The binder covers a patch of strands and loops on a phosphodiester glycosidase domain-containing protein from Catenulisporales, where hydrophobic side chains lie beside aspartate-rich loops. All structures and outcomes here are predictions, and none rests on a binding measurement.

Target: MTNTGTGWRLSDADDAGVGYDGEQARRLIGSRFAWATAETWFAADDGRRLGVVTNGARAMVILVNGDDDPGEHLAAFGAEGESCGYILANGQSDTYADRDTVPLDTAGRAVAHLIDHGTWPDDVGVIADRGDPT

Starting 72-residue minibinder: RRPRLRAWEARREHERARRENKGNPEALGRVVLDIARGYADDPNYDARIPLDAFRPYLPPEVVAELERRLFQ

Folding the sequences together gives this model.
């Protein structure tokens, strides 16, 4: 039940912040219910950032290797339509295709897996964004 | 641009503001005001949201002043 030394910290904490294991991260993500807590970001010691932006039902899940990396995001291949209500750190509301997001519980599970094992689970899709123009 | 990149860009701006104004909560409060003014023409804009995103890093007196300026 103890932290395995993953090196992931909540980005909003000082450098002395406590590392998170997968279970702690999943619990935090699942507890984000209000507009003011719609997003959760973790930072690894190696410069990676892992983010979850939720609308309460679904989440945009992003992994980047550094400040200038467009990164990758989780996908629900086969999902159709769009959902709105994703609140960005600058106060904007955004809309994403459901194929570019996952259910919130799936987001929490996938983030926990990444933190604990260094990889995404094999049952979620991943879209690499690094080849896209900015 | 692509929506997923916009979320990451917004987060980078948020983190930079906190880093650059670490230890200076009145300056961070001015950043919140600047963000709100920059999006005043967006029909989906809600200034409560950026205030709440920075609230954990602001003392109550700065939050109260922001609420007065943004909502009164």

Each mutant is made from the current lead, initially this starting design, and compared with it. Residues belong to the binder unless marked as the target's.

Arg6 to His, Trp8 to Asn and Asp52 to Tyr are together predicted to be harmless, but are not kept. Loop position 6 loses its salt bridge to target Asp94. In helix 1, Asn8 still reaches target Trp41 and Val64, while Tyr52 in helix 3 adds target Trp35. The binder shifts, and these changes may offset one another.

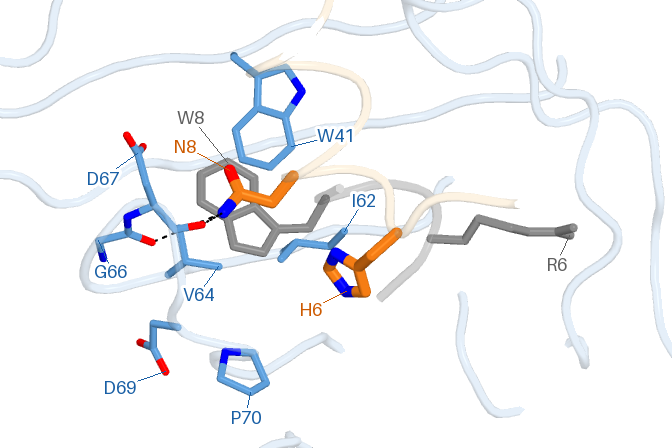
Trp8 to Asn and Arg6 to His near target Trp41, Val64 and Asp67, with old side chains gray, new ones orange and target residues blue. Throughout, dashed lines are the polar contacts of just the one model drawn; the text counts only contacts that most of the models share.

Ala7 to Pro gives a large predicted gain and becomes the current lead. At the start of helix 1, alanine only grazes target Ile62 and Leu88, whereas proline nestles against both. The preceding loop rearranges, with Arg4 pairing with target Asp94 and the Leu5 backbone hydrogen-bonding to target Gln92. Proline suits a helix's first turn, so it may supply rigidity as well as hydrophobic contact.

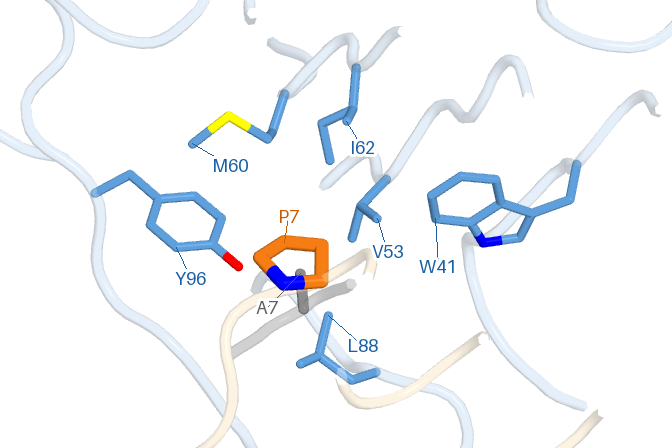
Ala7 to Pro beside target Ile62 and Leu88.

Arg12 to Ser, Arg16 to Ile and Tyr39 to His bring a large predicted loss. Both helix 1 arginines give up salt bridges to the target loop carrying Asp67 and Asp68, while His39 in helix 2 preserves the hydrogen bond to target Asn90. Lost charge pairing is a plausible cause, though no edit is isolated.

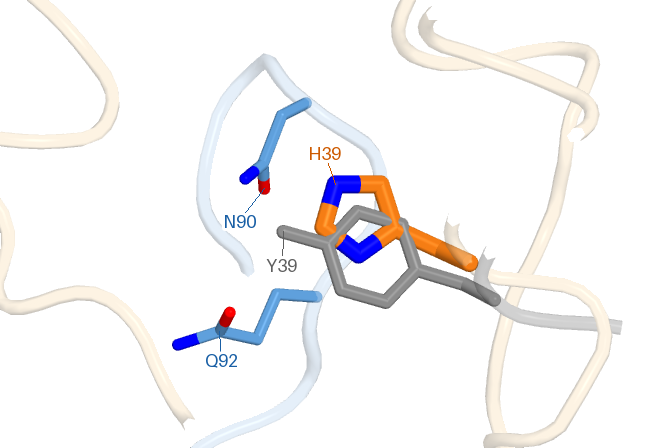
Tyr39 to His beside target Asn90 and Gln92.

Pro7 to Leu is predicted to be very harmful. Leucine leaves target Leu88 and reaches target Glu39, Trp41 and Val53. The binder moves, and its loop loses the links to target Gln92 and Asp94. Extra hydrophobic bulk apparently cannot replace proline's shape.

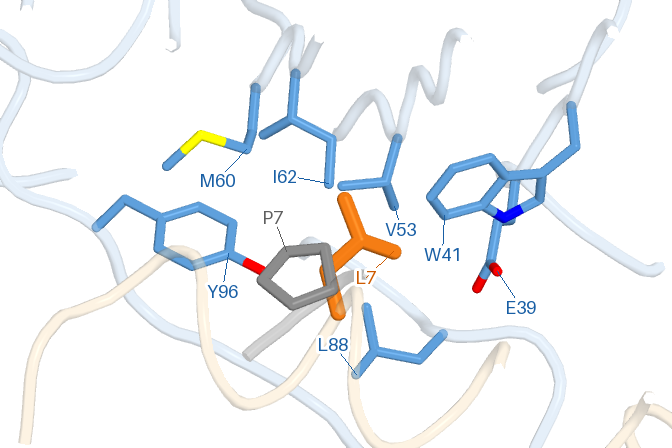
Pro7 to Leu among target Trp41, Val53, Ile62 and Leu88.

For Leu5 to Met, Arg12 to Glu and Asn44 to Leu, the result is a predicted loss. Met5 retains the backbone bond to target Gln92, and Leu44, in a later loop, settles against target Ser93. Glu12, however, loses hold of target Asp67 and Asp68, which probably repel it.

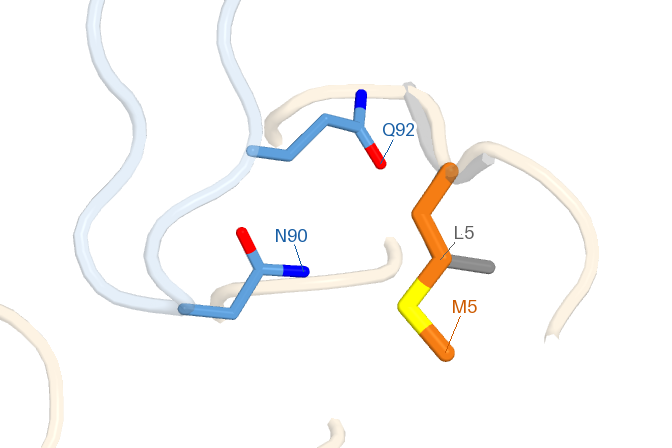
Leu5 to Met near target Asn90 and Gln92.

Arg4 to Gln, Leu5 to Tyr and Arg11 to Ile produce a large predicted loss. Salt bridges from Arg4 to target Asp94 and from Arg11 to target Asp12 disappear. In a shifted pose, Tyr5 bonds to target Asp94 and Ile11 occupies the hydrophobic patch, while Pro7 leaves target Ile62 and Leu88. The new contacts seem a poor exchange for the old.

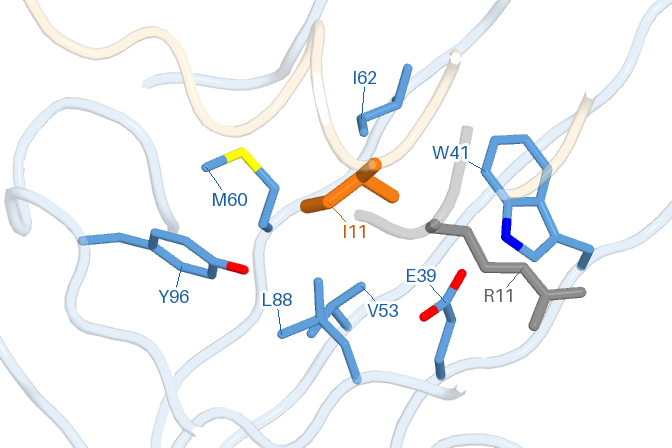
Arg11 to Ile near target Val53, Ile62, Leu88 and Tyr96, with the old binder laid onto the new pose.

Glu26 to Arg, Ile49 to Pro and Ala53 to Val are predicted to be helpful, and all three enter the current lead. In helix 3, Pro49 keeps contact with target Ile87 and Gly91. Val53 lies against target Ala89, Asn90 and Gly91, a turn that alanine scarcely reaches. Arg26 in helix 2, like the glutamate before it, has no lasting target contact. A closer fit around the turn may explain the gain, but the credit belongs to the set.

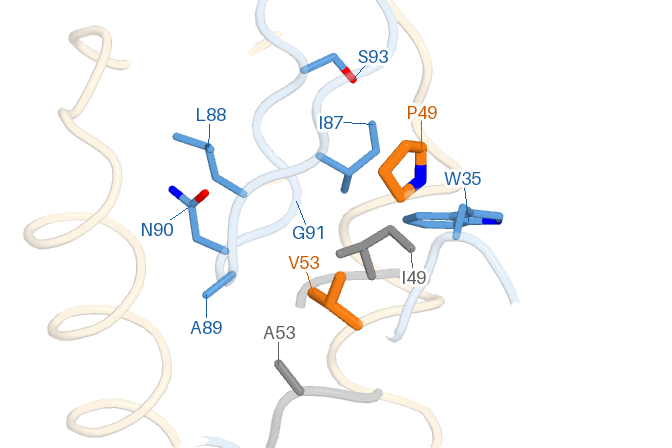
Ile49 to Pro and Ala53 to Val beside target Ile87, Ala89, Asn90 and Gly91.

Arg4 to Tyr, Ala10 to Phe and Arg18 to Lys are predicted to be very harmful. The binder cannot be placed reliably, so its new contacts are unknown. In the current lead, the arginines pair with target Asp94 and Asp14, respectively, and Ala10 sits against target Leu88 and Asn90, where a phenyl ring may not fit.

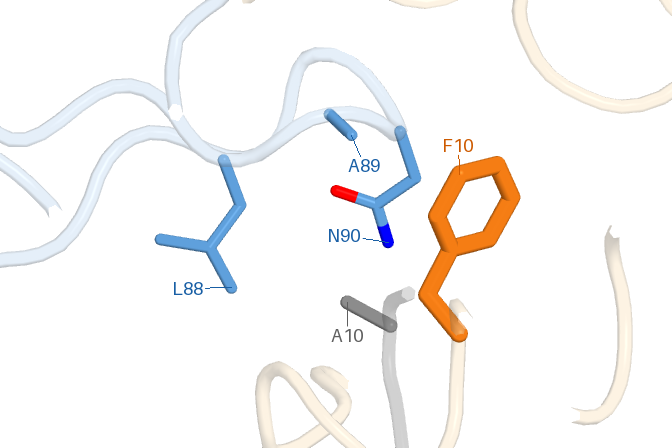
Ala10 to Phe near target Leu88, Ala89 and Asn90.

With Arg6 to Leu, Arg48 to Ile and Pro50 to Tyr comes a predicted loss. Tyr50 in helix 3 extends its contact from target Gly91 to target Ala89 and Asn90, while position 48 stays out of contact. Position 6 leaves target Pro70, and Glu13 leaves target Asn90. These mixed changes do not single out a cause.

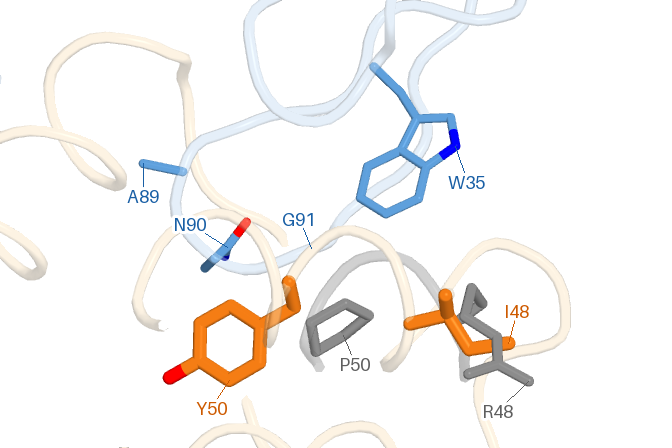
Pro50 to Tyr and Arg48 to Ile, with target Trp35, Ala89, Asn90 and Gly91.

Ala10 to Leu, Asp52 to Asn and Tyr57 to His add up to a large predicted loss. Leu10 meets target Leu88 and Asn90 just as alanine does, and the other two positions are marginal before and after. The contacts explain little, although Glu13's departure from target Asn90 could reflect crowding.

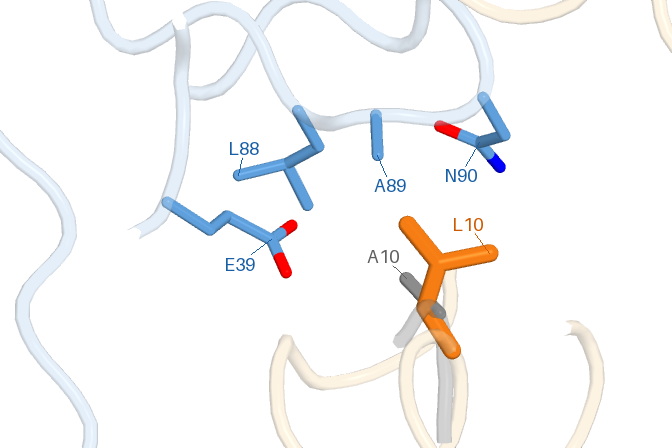
Ala10 to Leu beside target Leu88 and Asn90.

Pro50 to Leu is predicted to be neutral, so the current lead stands. The side chain trades target Gly91 for target Asn90. Tyr45 gains a hydrogen bond to this turn while Glu13 and Tyr39 each lose one there, perhaps an even exchange.

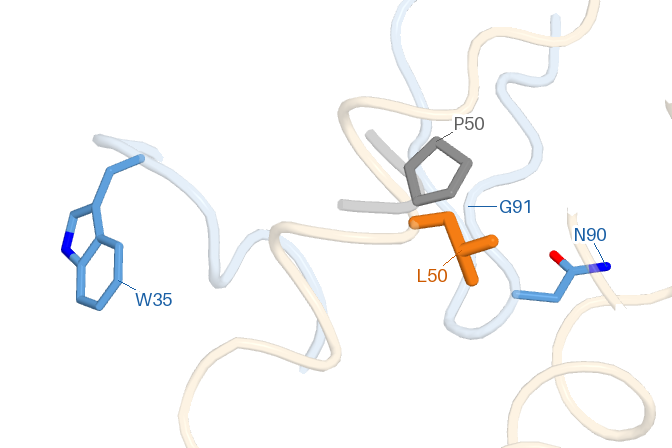
Pro50 to Leu beside target Asn90 and Gly91.

Pro7 to Gln, Arg11 to Tyr and Glu13 to Arg cause a large predicted loss, and no dependable binding arrangement emerges. They replace three helix 1 contacts at once: Pro7 on the hydrophobic patch, Arg11 against target Asp12, Trp41 and Ala89, and Glu13 at target Asn90. Their effects cannot be separated.

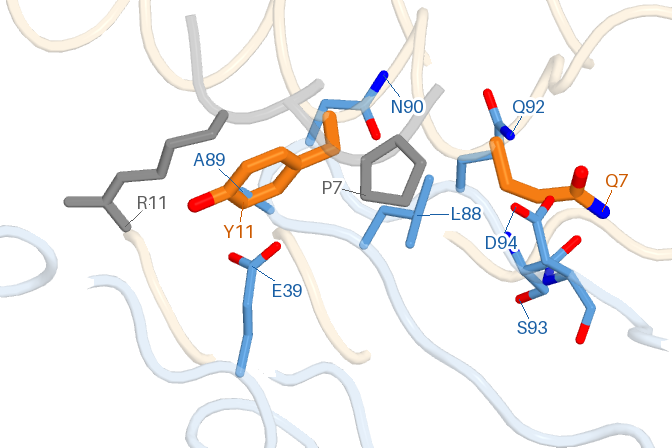
Arg11 to Tyr and Pro7 to Gln near target Glu39, Leu88 and Asn90, with the mutant laid onto the earlier pose.

The combination of Pro3 to Arg, Glu13 to His and Tyr57 to Arg is predicted to be very harmful. Position 3 remains peripheral, His13 drops the bond to target Asn90, and loop residue Arg57 forms a new salt bridge with target Asp14. The binder shifts, so that bridge may come at the expense of fit elsewhere.

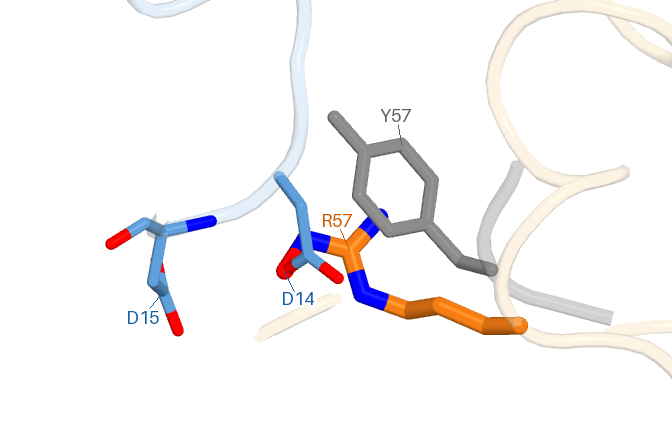
Tyr57 to Arg near target Asp14 and Asp15, with the old binder laid onto the new pose.

Tyr39 to Ala gives a predicted loss. Tyrosine hydrogen-bonds to target Asn90 and Gln92 and rests against the latter, while alanine reaches neither. Helix 2 appears to need a long side chain with a polar tip here.

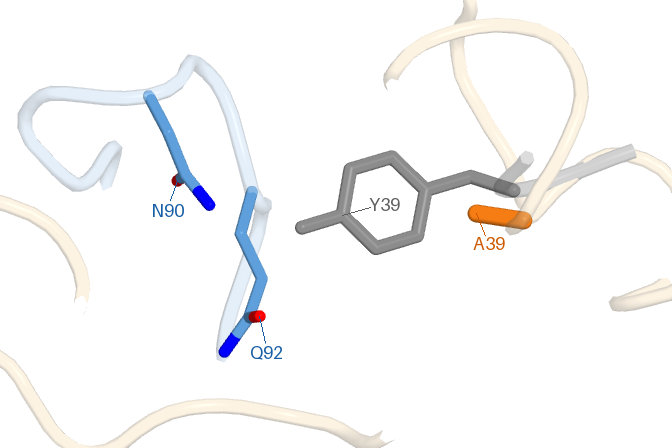
Tyr39 to Ala opposite target Asn90 and Gln92.

Asp52 to Glu is predicted to be harmless and is not adopted. Aspartate skims target Ala36, and the longer glutamate reaches target Trp35, an edge contact that seems to matter little.

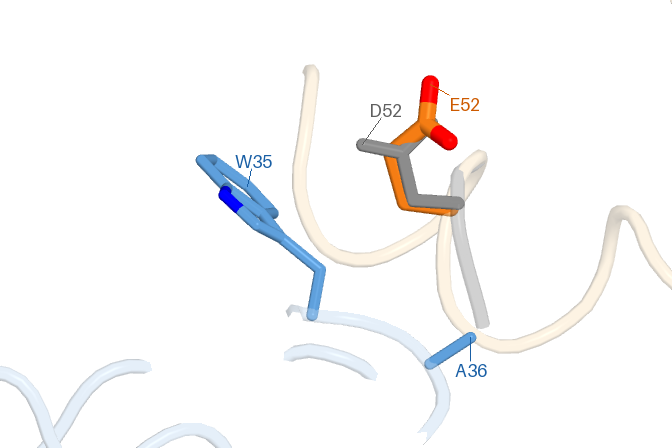
Asp52 to Glu beside target Trp35 and Ala36.

Pro3 to Arg alone leaves the prediction about level and the current lead in place. Either residue merely brushes target Gln92. This suggests that the earlier loss involving Arg3 depends on its companion edits.

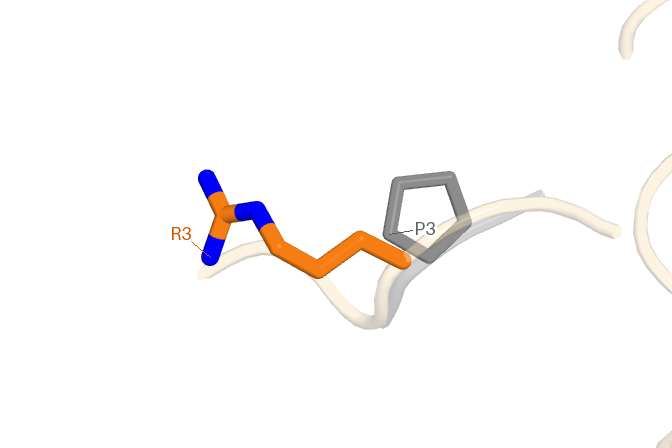
Pro3 to Arg, with no target residue close enough to draw.

Pro7 to Ala brings a large predicted loss. Contact with target Ile62 and Leu88 loosens, the binder shifts, and Arg4 and Leu5 lose their bonds to target Asp94 and Gln92. The reversal supports the idea that proline organizes the neighboring loop.

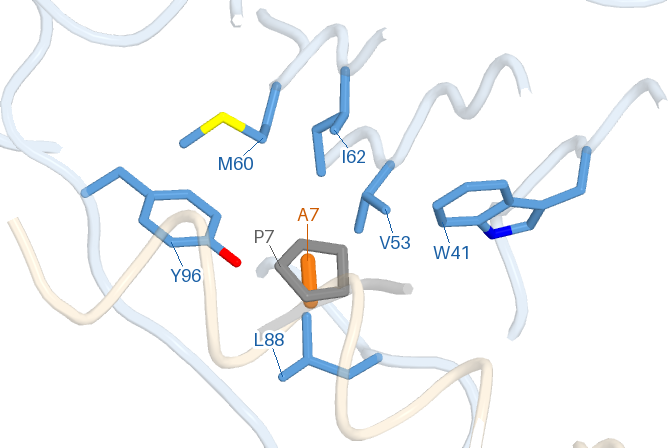
Pro7 to Ala near target Ile62, Leu88 and Tyr96.

Pro3 to Arg, Gly29 to Ala and Pro50 to Leu yield a predicted gain and are carried forward. Arg3 and Ala29 have no stable target contact. Position 50 again moves from target Gly91 to target Asn90, whose backbone bonds to Tyr45, and Arg18 gains a salt bridge to target Asp12. Arg3 and Leu50 are each neutral alone, so Ala29 may help by stabilizing helix 2, but the combination could also be responsible.

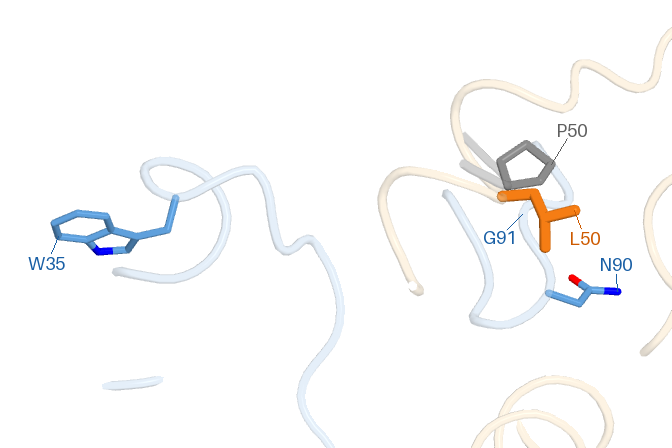
Pro50 to Leu near target Trp35, Asn90 and Gly91.

That mutant is the best design overall, with a large predicted gain over the start. It carries Arg3, Pro7, Arg26, Ala29, Pro49, Leu50 and Val53.

Final sequence: RRRRLRPWEARREHERARRENKGNPRALARVVLDIARGYADDPNYDARPLLDVFRPYLPPEVVAELERRLFQ

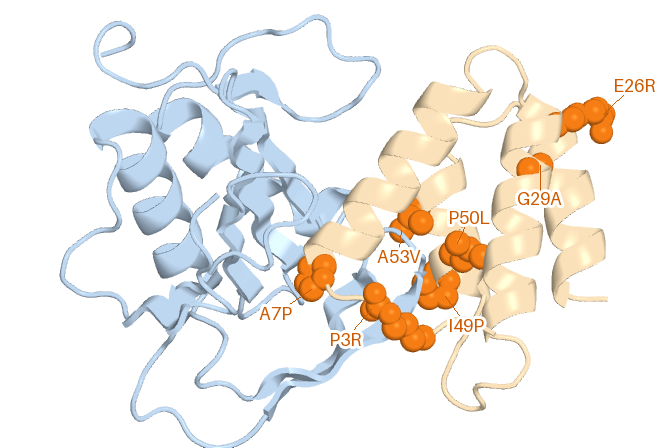
The final complex, with the target pale blue, the binder pale orange and side chains that differ from the start as orange spheres.

The predictions most clearly favor proline at position 7, against target Ile62 and Leu88, where alanine and leucine both fare much worse. They also favor keeping Ala10 small and retaining arginines at 4, 11, 12 and 18 facing the target's acidic residues, although that evidence comes from combined edits. Trp8 covers target Trp41 and Val64, but one mutant replaces it without a net predicted loss.

Around the target's Asn90 turn, the favored arrangement has hydrogen-bonding tyrosines at 39 and 45 and modest nonpolar side chains at 49, 50 and 53. Positions 3 and 52 look tolerant. The predictions argue against bulk at 10, negative charge at 12, shortening Tyr39, and new contacts that pull Pro7 off its hydrophobic patch.